Interviewer: The target is a thioredoxin, a small redox protein, from Planococcaceae, and the binder is a nanobody.

The target sequence is MEEWSIDQWNKERTNTEQTALFVYTTMCGTCQVAEKMLAIIQTMRPNLRIGKINVQFASQLVEQYKIESVPCLLVEKQGNMEQKLYAFQSVPYLLEIFDKKTLT

The starting binder is QVQLQESGGGLVQAGGSLRLSCAASGYTLSGYNAGWYRQAPGKEREFVAAIMVSGFTIYADSVKGRFTISRDNAKNTVYLQMNSLKPEDTAVYYCAAQNHENPEERYWGQGTQVTVSS

The predicted pose of the binder on its target:
């Protein structure tokens, strides 16, 4: 999973139908577990654009998205905020979030 | 060379409260992310809570709503307020500091015992 800047996040979210950003810290063990789950998902969905950012460099995003904790997953579809997730319950649970259709 | 010293541990009955303190010496904590970890006998050390240089706080799910991390940069001290304590919270609690600009630079305290009786 590639480390993204805020600029890279904004480029990806405007150029991709579905984009996700994993917000983390190296201080929490649950962030490492969450990252492993997302790596499995990326193997199963290789075209899914997922990046990561250390929360210490993401204060602008914390304020913009009202991020309350890490690990946190921001999911956008067609440039619109779909979901802000804090509970990384299981790989099937996360897959359901990514496989969820946008009503058009 | 950040030196960290925990205090405030002890024996407390279930449902009770304790406040842990972590005093830093040799350097200011204002440039460091700070956290609390704990280790119960026979278990690996686990994350409890962290406070970033920015003031952003993070909690393990098992303590969210019961524990509060805070810092006082003027006193060069980090606190952990532990409320509604359970026997499962029994562990040695460790303070940690991580250099904001260099996350691999990390320091640990010696630990303080917290014992919660049923």
């Amino acid at each position: 999973m590639e480390e993204w800047s805020i600029d890279q996040w904004n480029k990806e979210r405007t150029n991709t139908e579905q984009t996700a950003l994993f917000v983390y810290t190296t201080m929490c063990g649950t962030c490492q577990v969450a990252e492993k789950m997302l790596a499995i998902i990326q193997t199963m969905r290789p075209n899914l654009r997922i990046g990561k950012i250390n929360v210490q460099f993401a204060s602008q995003l914390v304020e913009q998205y009202k991020i309350e904790s890490v690990p946190c997953l921001l999911v956008e579809k067609q440039g619109n905020m779909e979901q802000k997730l804090y509970a990384f319950q299981s790989v099937p649970y996360l897959l359901e979030i990514f496989d969820k259709k946008t009503l058009t | 060379q950040v030196q960290l010293q925990e205090s405030g541990g002890g024996l407390v009955q279930a449902g009770g409260s304790l406040r842990l303190s972590c005093a830093a010496s040799g350097y200011t904590l204002s440039g460091y992310n700070a956290g609390w970890y704990r280790q119960a006998p026979g278990k690996e050390r686990e994350f409890v809570a962290a406070i970033m240089v920015s003031g952003f706080t993070i909690y393990a799910d098992s303590v969210k709503g019961r524990f509060t991390i805070s810092r006082d940069n003027a006193k060069n001290t980090v606190y952990l307020q532990m409320n509604s304590l359970k026997p499962e919270d029994t562990a040695v609690y460790y303070c940690a500091a991580q250099n904001h600009e260099n996350p691999e630079e990390r320091y640990w305290g010696q630990g303080t015992q917290v014992t919660v009786s049923s």

Where is the site?

Designer: It spans the target's T25 to C28 loop, a helical stretch including V55, Q56 and V62, and the I67 to V70 loop. The nanobody meets it with all three CDR loops and framework residues Y37 and F47, numbered sequentially along the chain. Every structure and binding outcome here is a computed prediction, not a measurement.

Interviewer: How does T to N at position 57 of the binder affect binding strength?

Designer: Predicted strength falls sharply. T57, in CDR2, only grazes target E68, yet the mutant has no reliable placement. So slight a contact doesn't explain the loss. We keep the starting sequence as our working design.

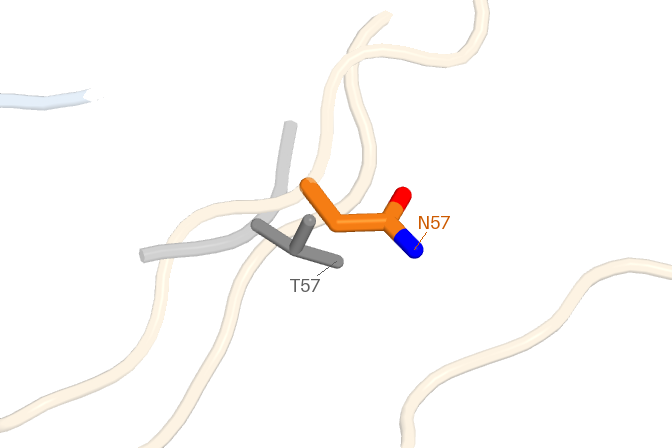
T to N at position 57, with the old side chain gray and the new orange; target residues, blue in these close-ups, are too distant to appear. The close-ups each come from a single predicted structure, whose polar contacts are dashed; some don't hold up in repeat predictions, and the text doesn't count them.

Interviewer: True or false: R to H at position 106 would cost some binding.

Designer: True, much of it is predicted to go. R106, in CDR3, hydrogen-bonds to the backbone of target T26. Histidine may be too short to do so, and the complex becomes uncertain.

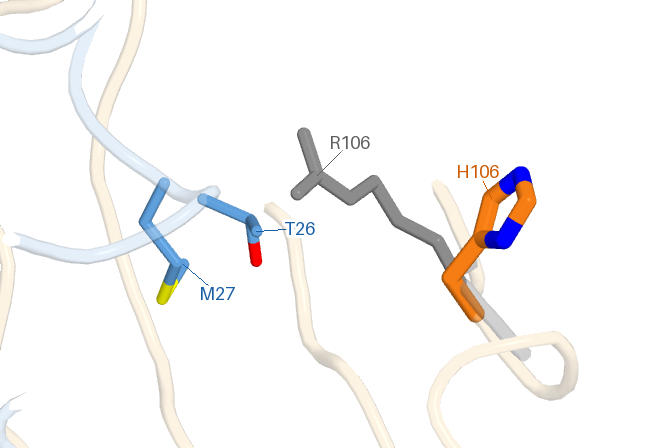
R to H at position 106, overlaid on the earlier pose, with target T26 and M27.

Interviewer: Characterise the effect of S to N at position 54.

Designer: Favourable: predicted binding improves. The CDR2 serine has no lasting contact. Asparagine hydrogen-bonds to target S59 and the backbone of V55 and Q56, and rests against Q56. Its longer reach and its amide, both donor and acceptor, seem to suit this polar patch. It joins the working design.

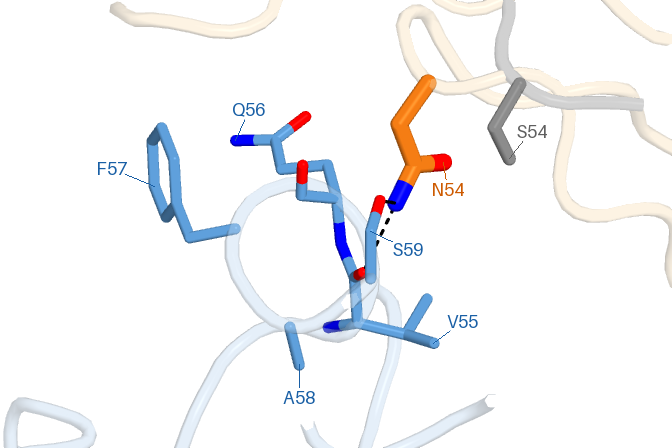
S to N at position 54, with target V55 through S59.

Interviewer: What is the impact of R to N at position 106?

Designer: A large predicted decrease. Asparagine loses the bond to target T26 and finds no stable partner. The binder shifts, and its P103 meets target F57, but its N33 loses a bond to Q56, while F47 and A50 leave M27.

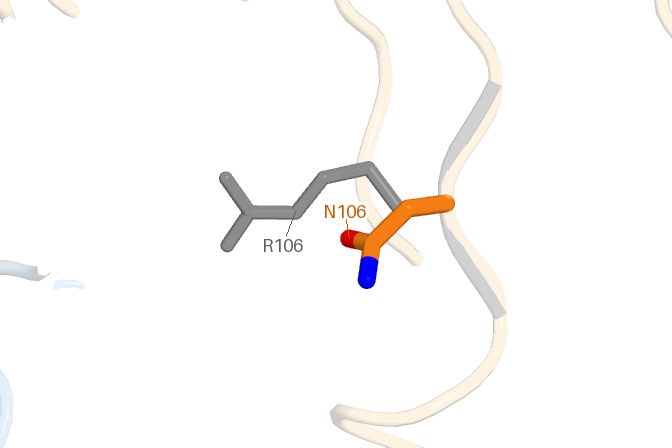
R to N at position 106, with the old binder overlaid on the new pose.

Interviewer: Would Q to W at position 98 cost binding?

Designer: Yes, heavily, in the prediction. Q98, in CDR3, both hydrogen-bonds to target T26 and lies against M27. The mutant has no dependable pose, perhaps because a rigid, bulky indole cannot do both jobs in that space.

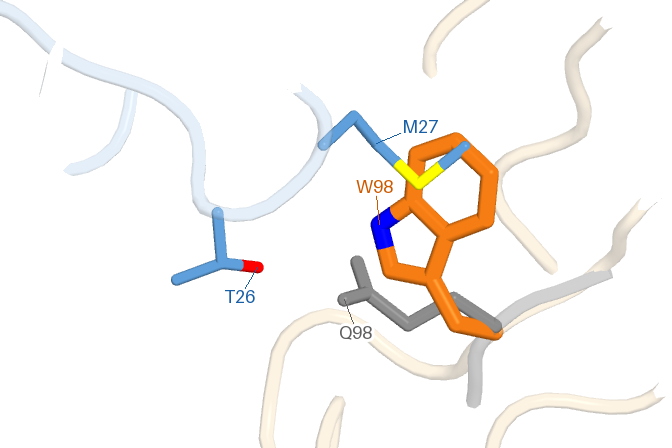
Q to W at position 98, overlaid on the earlier pose, with target T26 and M27.

Interviewer: How would you describe R to T at position 106?

Designer: Very unfavourable for modelled binding. No clear docking remains. Threonine can donate a hydrogen bond, but probably cannot reach the target T26 backbone as arginine does.

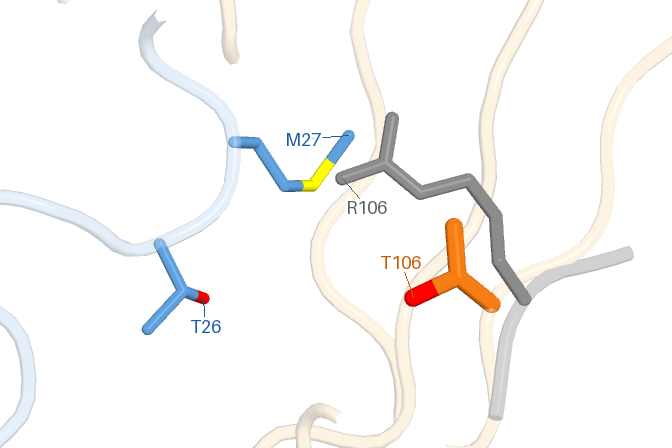
R to T at position 106, with target T26 and M27.

Interviewer: What do G to Y at position 35 and P to R at position 103 do together?

Designer: Predicted strength drops steeply. Originally G35, in CDR1, brushes target M27, and P103, in CDR3, brushes T26. In a shifted pose, tyrosine just reaches Q56 and arginine lies against F57. Binder R45 now meets M27, but Y37 loses its bond to that residue's backbone. Neither substitution can be blamed alone.

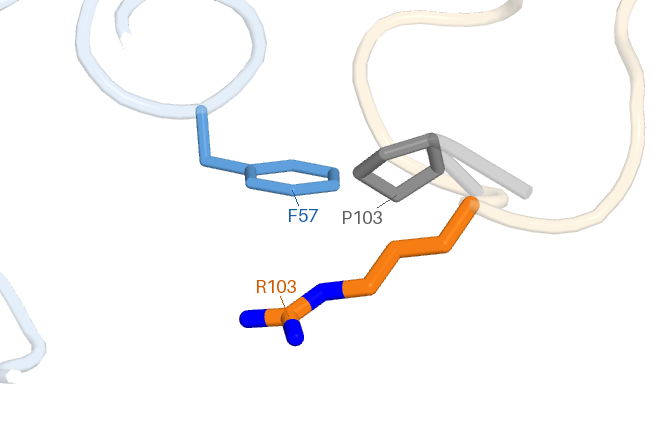
P to R at position 103, with target F57 and the old binder overlaid on the new pose.

Interviewer: True or false: N to T at position 33 would weaken binding.

Designer: True, the predicted loss is large. N33, in CDR1, touches target M27 and hydrogen-bonds to Q56. With threonine the placement is unresolved, suggesting that a shorter, branched side chain cannot bridge the two.

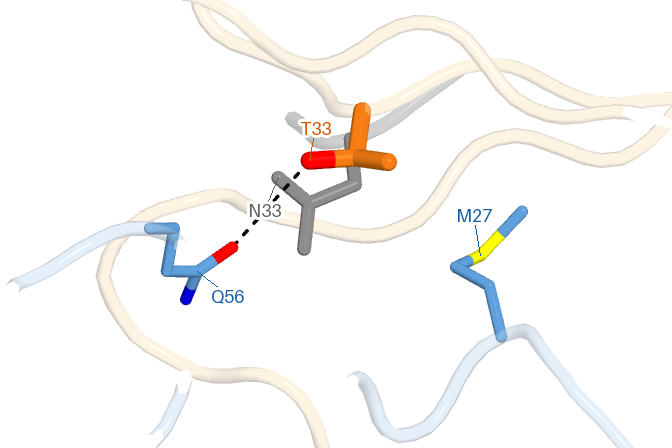
N to T at position 33, with target M27 and Q56.

Interviewer: Characterise R to G at position 106.

Designer: Strongly unfavourable, as computed. Glycine has no side chain to offer the target T26 backbone and may loosen CDR3. No trustworthy pose emerges.

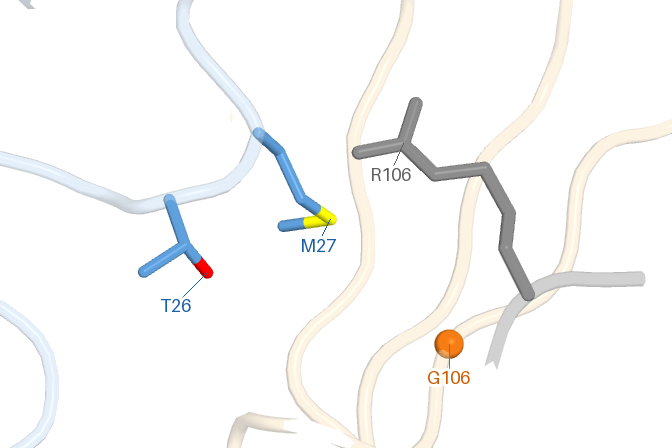
R to G at position 106, with target T26 and M27.

Interviewer: Identify the impact of F to W at position 56.

Designer: Expected binding decreases greatly. F56, in CDR2, nestles among target V55, V62 and I67 through V70. Tryptophan keeps most of these but loses V70. Although binder P103 gains target F57, M52 leaves M27 and V55, and N33 loses its bond to Q56. The larger ring probably fits this largely hydrophobic pocket poorly and unsettles its neighbours.

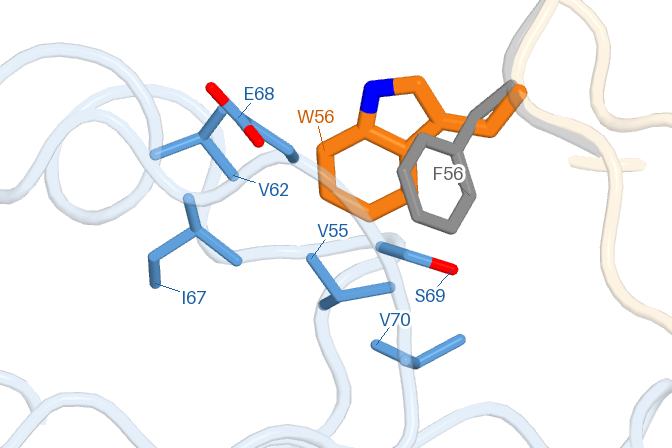
F to W at position 56, with the old binder overlaid on the new pose and target V55, V62 and I67 through V70.

Interviewer: Would R to L at position 106 give up any binding?

Designer: Yes, predicted binding is lower, though less drastically than with the earlier replacements there. Leucine cannot make the bond to target T26 and only skims M27, while binder N33 loses touch with M27. Every replacement so far points to a need for arginine's long hydrogen-bond donor.

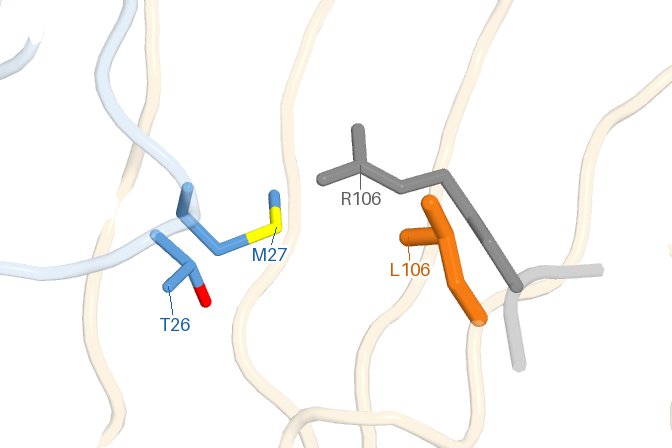
R to L at position 106, with target T26 and M27.

Interviewer: What is the effect of G to E at position 35?

Designer: Predicted binding suffers badly, and the pose is left in doubt. Glycine sits just beside target M27. Both glutamate and the earlier tyrosine may crowd that spot, though tyrosine came with another substitution.

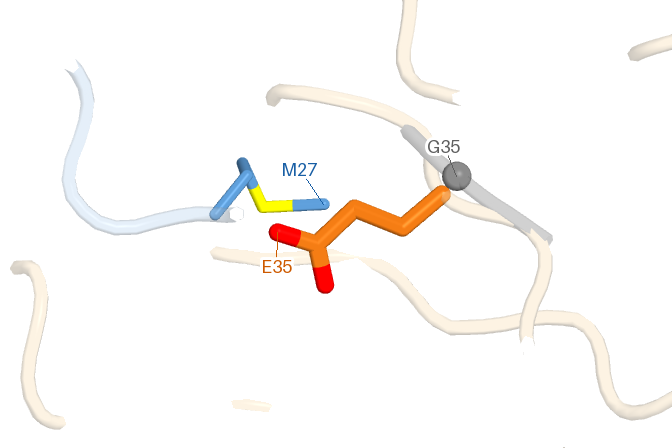
G to E at position 35, overlaid on the earlier pose, with target M27.

Interviewer: How does P to N at position 103 change binding strength?

Designer: It increases in the prediction. Proline hardly meets target T26, whereas asparagine sits against it and hydrogen-bonds to both T26 and the target's own N54. Linking those polar residues apparently outweighs binder N33 losing contact with M27. The working design now has asparagines at 54 and 103.

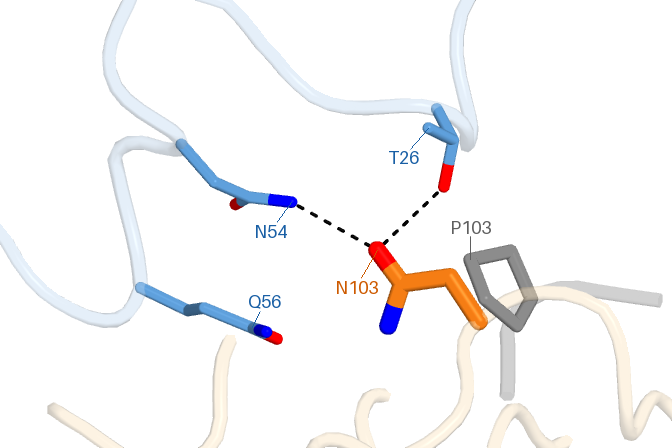
P to N at position 103, with target T26, N54 and Q56.

Interviewer: True or false: T to I at position 57 would cost binding.

Designer: False, modelled binding is about the same. Isoleucine grazes target E68 just as threonine does. Both branch at the beta carbon, unlike asparagine, so local backbone shape may be what matters. Threonine stays.

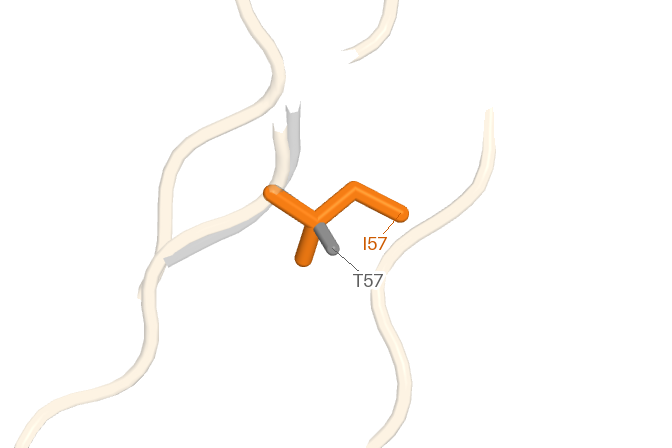
T to I at position 57, with no target residue near enough to draw.

Interviewer: Characterise F to H at position 56.

Designer: Unfavourable: predicted binding weakens. Histidine touches target V62 and E63, abandoning the rest of phenylalanine's pocket. The binder shifts, its Y37 loses the bond to M27, and its F47 trades M27 and C28 for T25. This ring seems too small and polar, where tryptophan seemed too large.

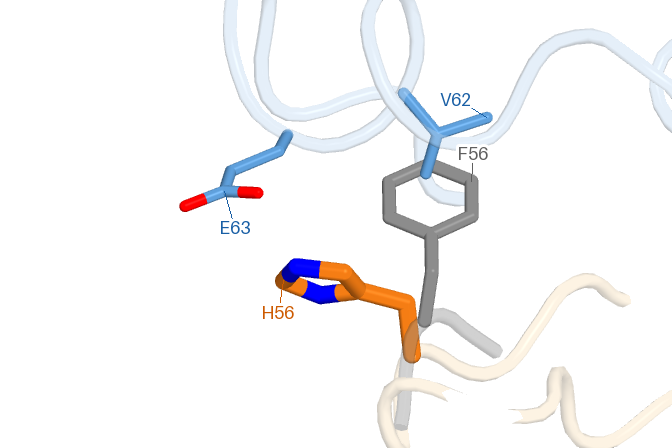
F to H at position 56, with target V62 and E63 and the old binder overlaid on the new pose.

Interviewer: What is the impact of M to I at position 52?

Designer: Predicted strength is essentially unaffected. The CDR2 methionine contacts target M27, V55 and Q56. Isoleucine keeps only Q56, but binder N33 regains M27, possibly compensating. The working design is unchanged.

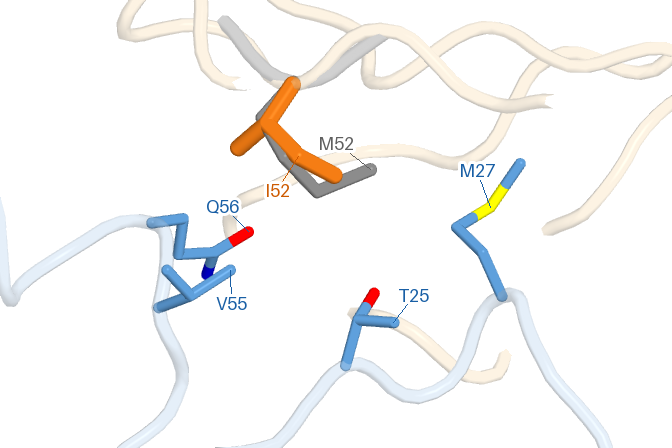
M to I at position 52, with target T25, M27, V55 and Q56.

Interviewer: Would A to K at position 34, together with A to K at position 50, cost binding?

Designer: Yes, a great deal is predicted to be lost. A34, in CDR1, is marginally in touch with target M27, and A50, in CDR2, sits against it. The mutant has no credible placement. Long, charged side chains plausibly suit this snug, nonpolar area poorly, but their effects cannot be separated.

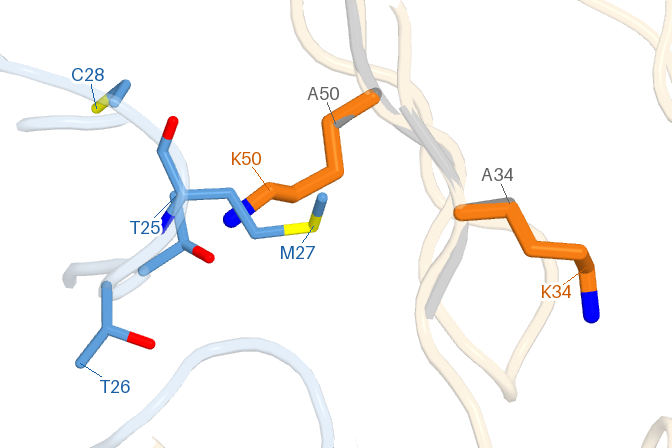
A to K at positions 34 and 50, overlaid on the earlier pose, with target T25 through C28.

Interviewer: How would you describe M to I at position 52 combined with H to T at position 100?

Designer: Favourable: computed binding improves. Isoleucine contacts target V55 and Q56 but loses M27. T100, in CDR3, keeps histidine's backbone hydrogen bond to Q56, while binder N54 loses its contacts with Q56. These changes don't explain the gain. Isoleucine alone was neutral, so threonine probably contributes, by itself or through the pairing. Both enter the working design.

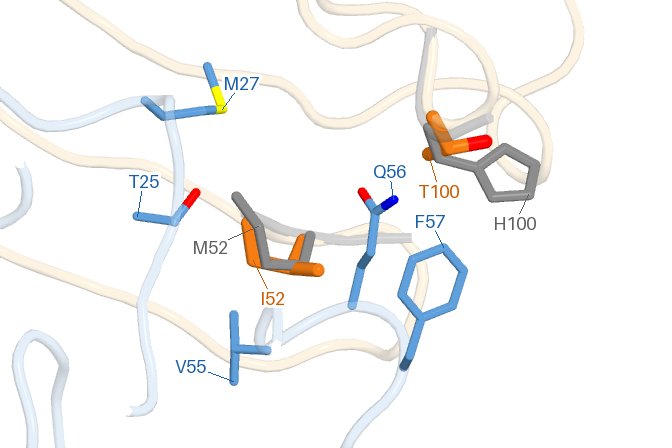
M to I at position 52 and H to T at position 100, with target T25, M27, V55, Q56 and F57.

Interviewer: What does E to F at position 101 do to binding strength?

Designer: It is predicted to stay much the same. Neither side chain at this CDR3 position holds a contact with the target, so glutamate stays.

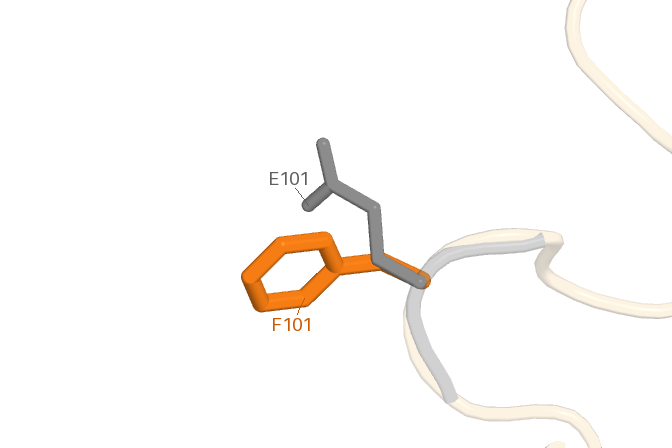
E to F at position 101, with no target residue near enough to draw.

Interviewer: Which design is best overall?

Designer: The one carrying M to I at position 52, S to N at 54, H to T at 100 and P to N at 103. It is predicted to bind far better than the start, with a confidently modelled interface.

Its sequence is QVQLQESGGGLVQAGGSLRLSCAASGYTLSGYNAGWYRQAPGKEREFVAAIIVNGFTIYADSVKGRFTISRDNAKNTVYLQMNSLKPEDTAVYYCAAQNTENNEERYWGQGTQVTVSS

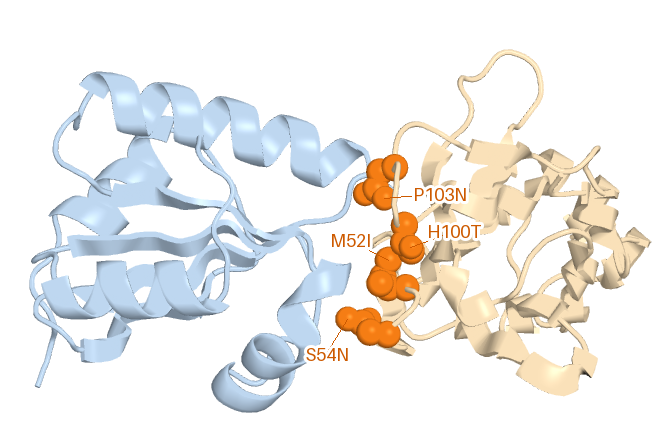
The final complex, with the target pale blue, the binder pale orange and the changed side chains as orange spheres.

Interviewer: What does this target want from a binder?

Designer: The predictions favour a close fit around target M27, supplied by binder Y37, F47, A50 and Q98, with G35 left small. They favour phenylalanine at binder position 56 for the pocket lined by V55, V62, I67 and V70, with nonpolar I52 and I58 nearby.

Around these, they favour hydrogen-bonding side chains of the proper reach. Binder Q98, N103 and R106 converge on target T26, and N103 also reaches target N54. Binder N54 holds the V55 backbone and S59, while N33 and the T100 backbone hold Q56.

They argue against replacing the binder's R106 or N33, changing the ring at 56, putting asparagine at 57, or adding bulk or charge beside target M27.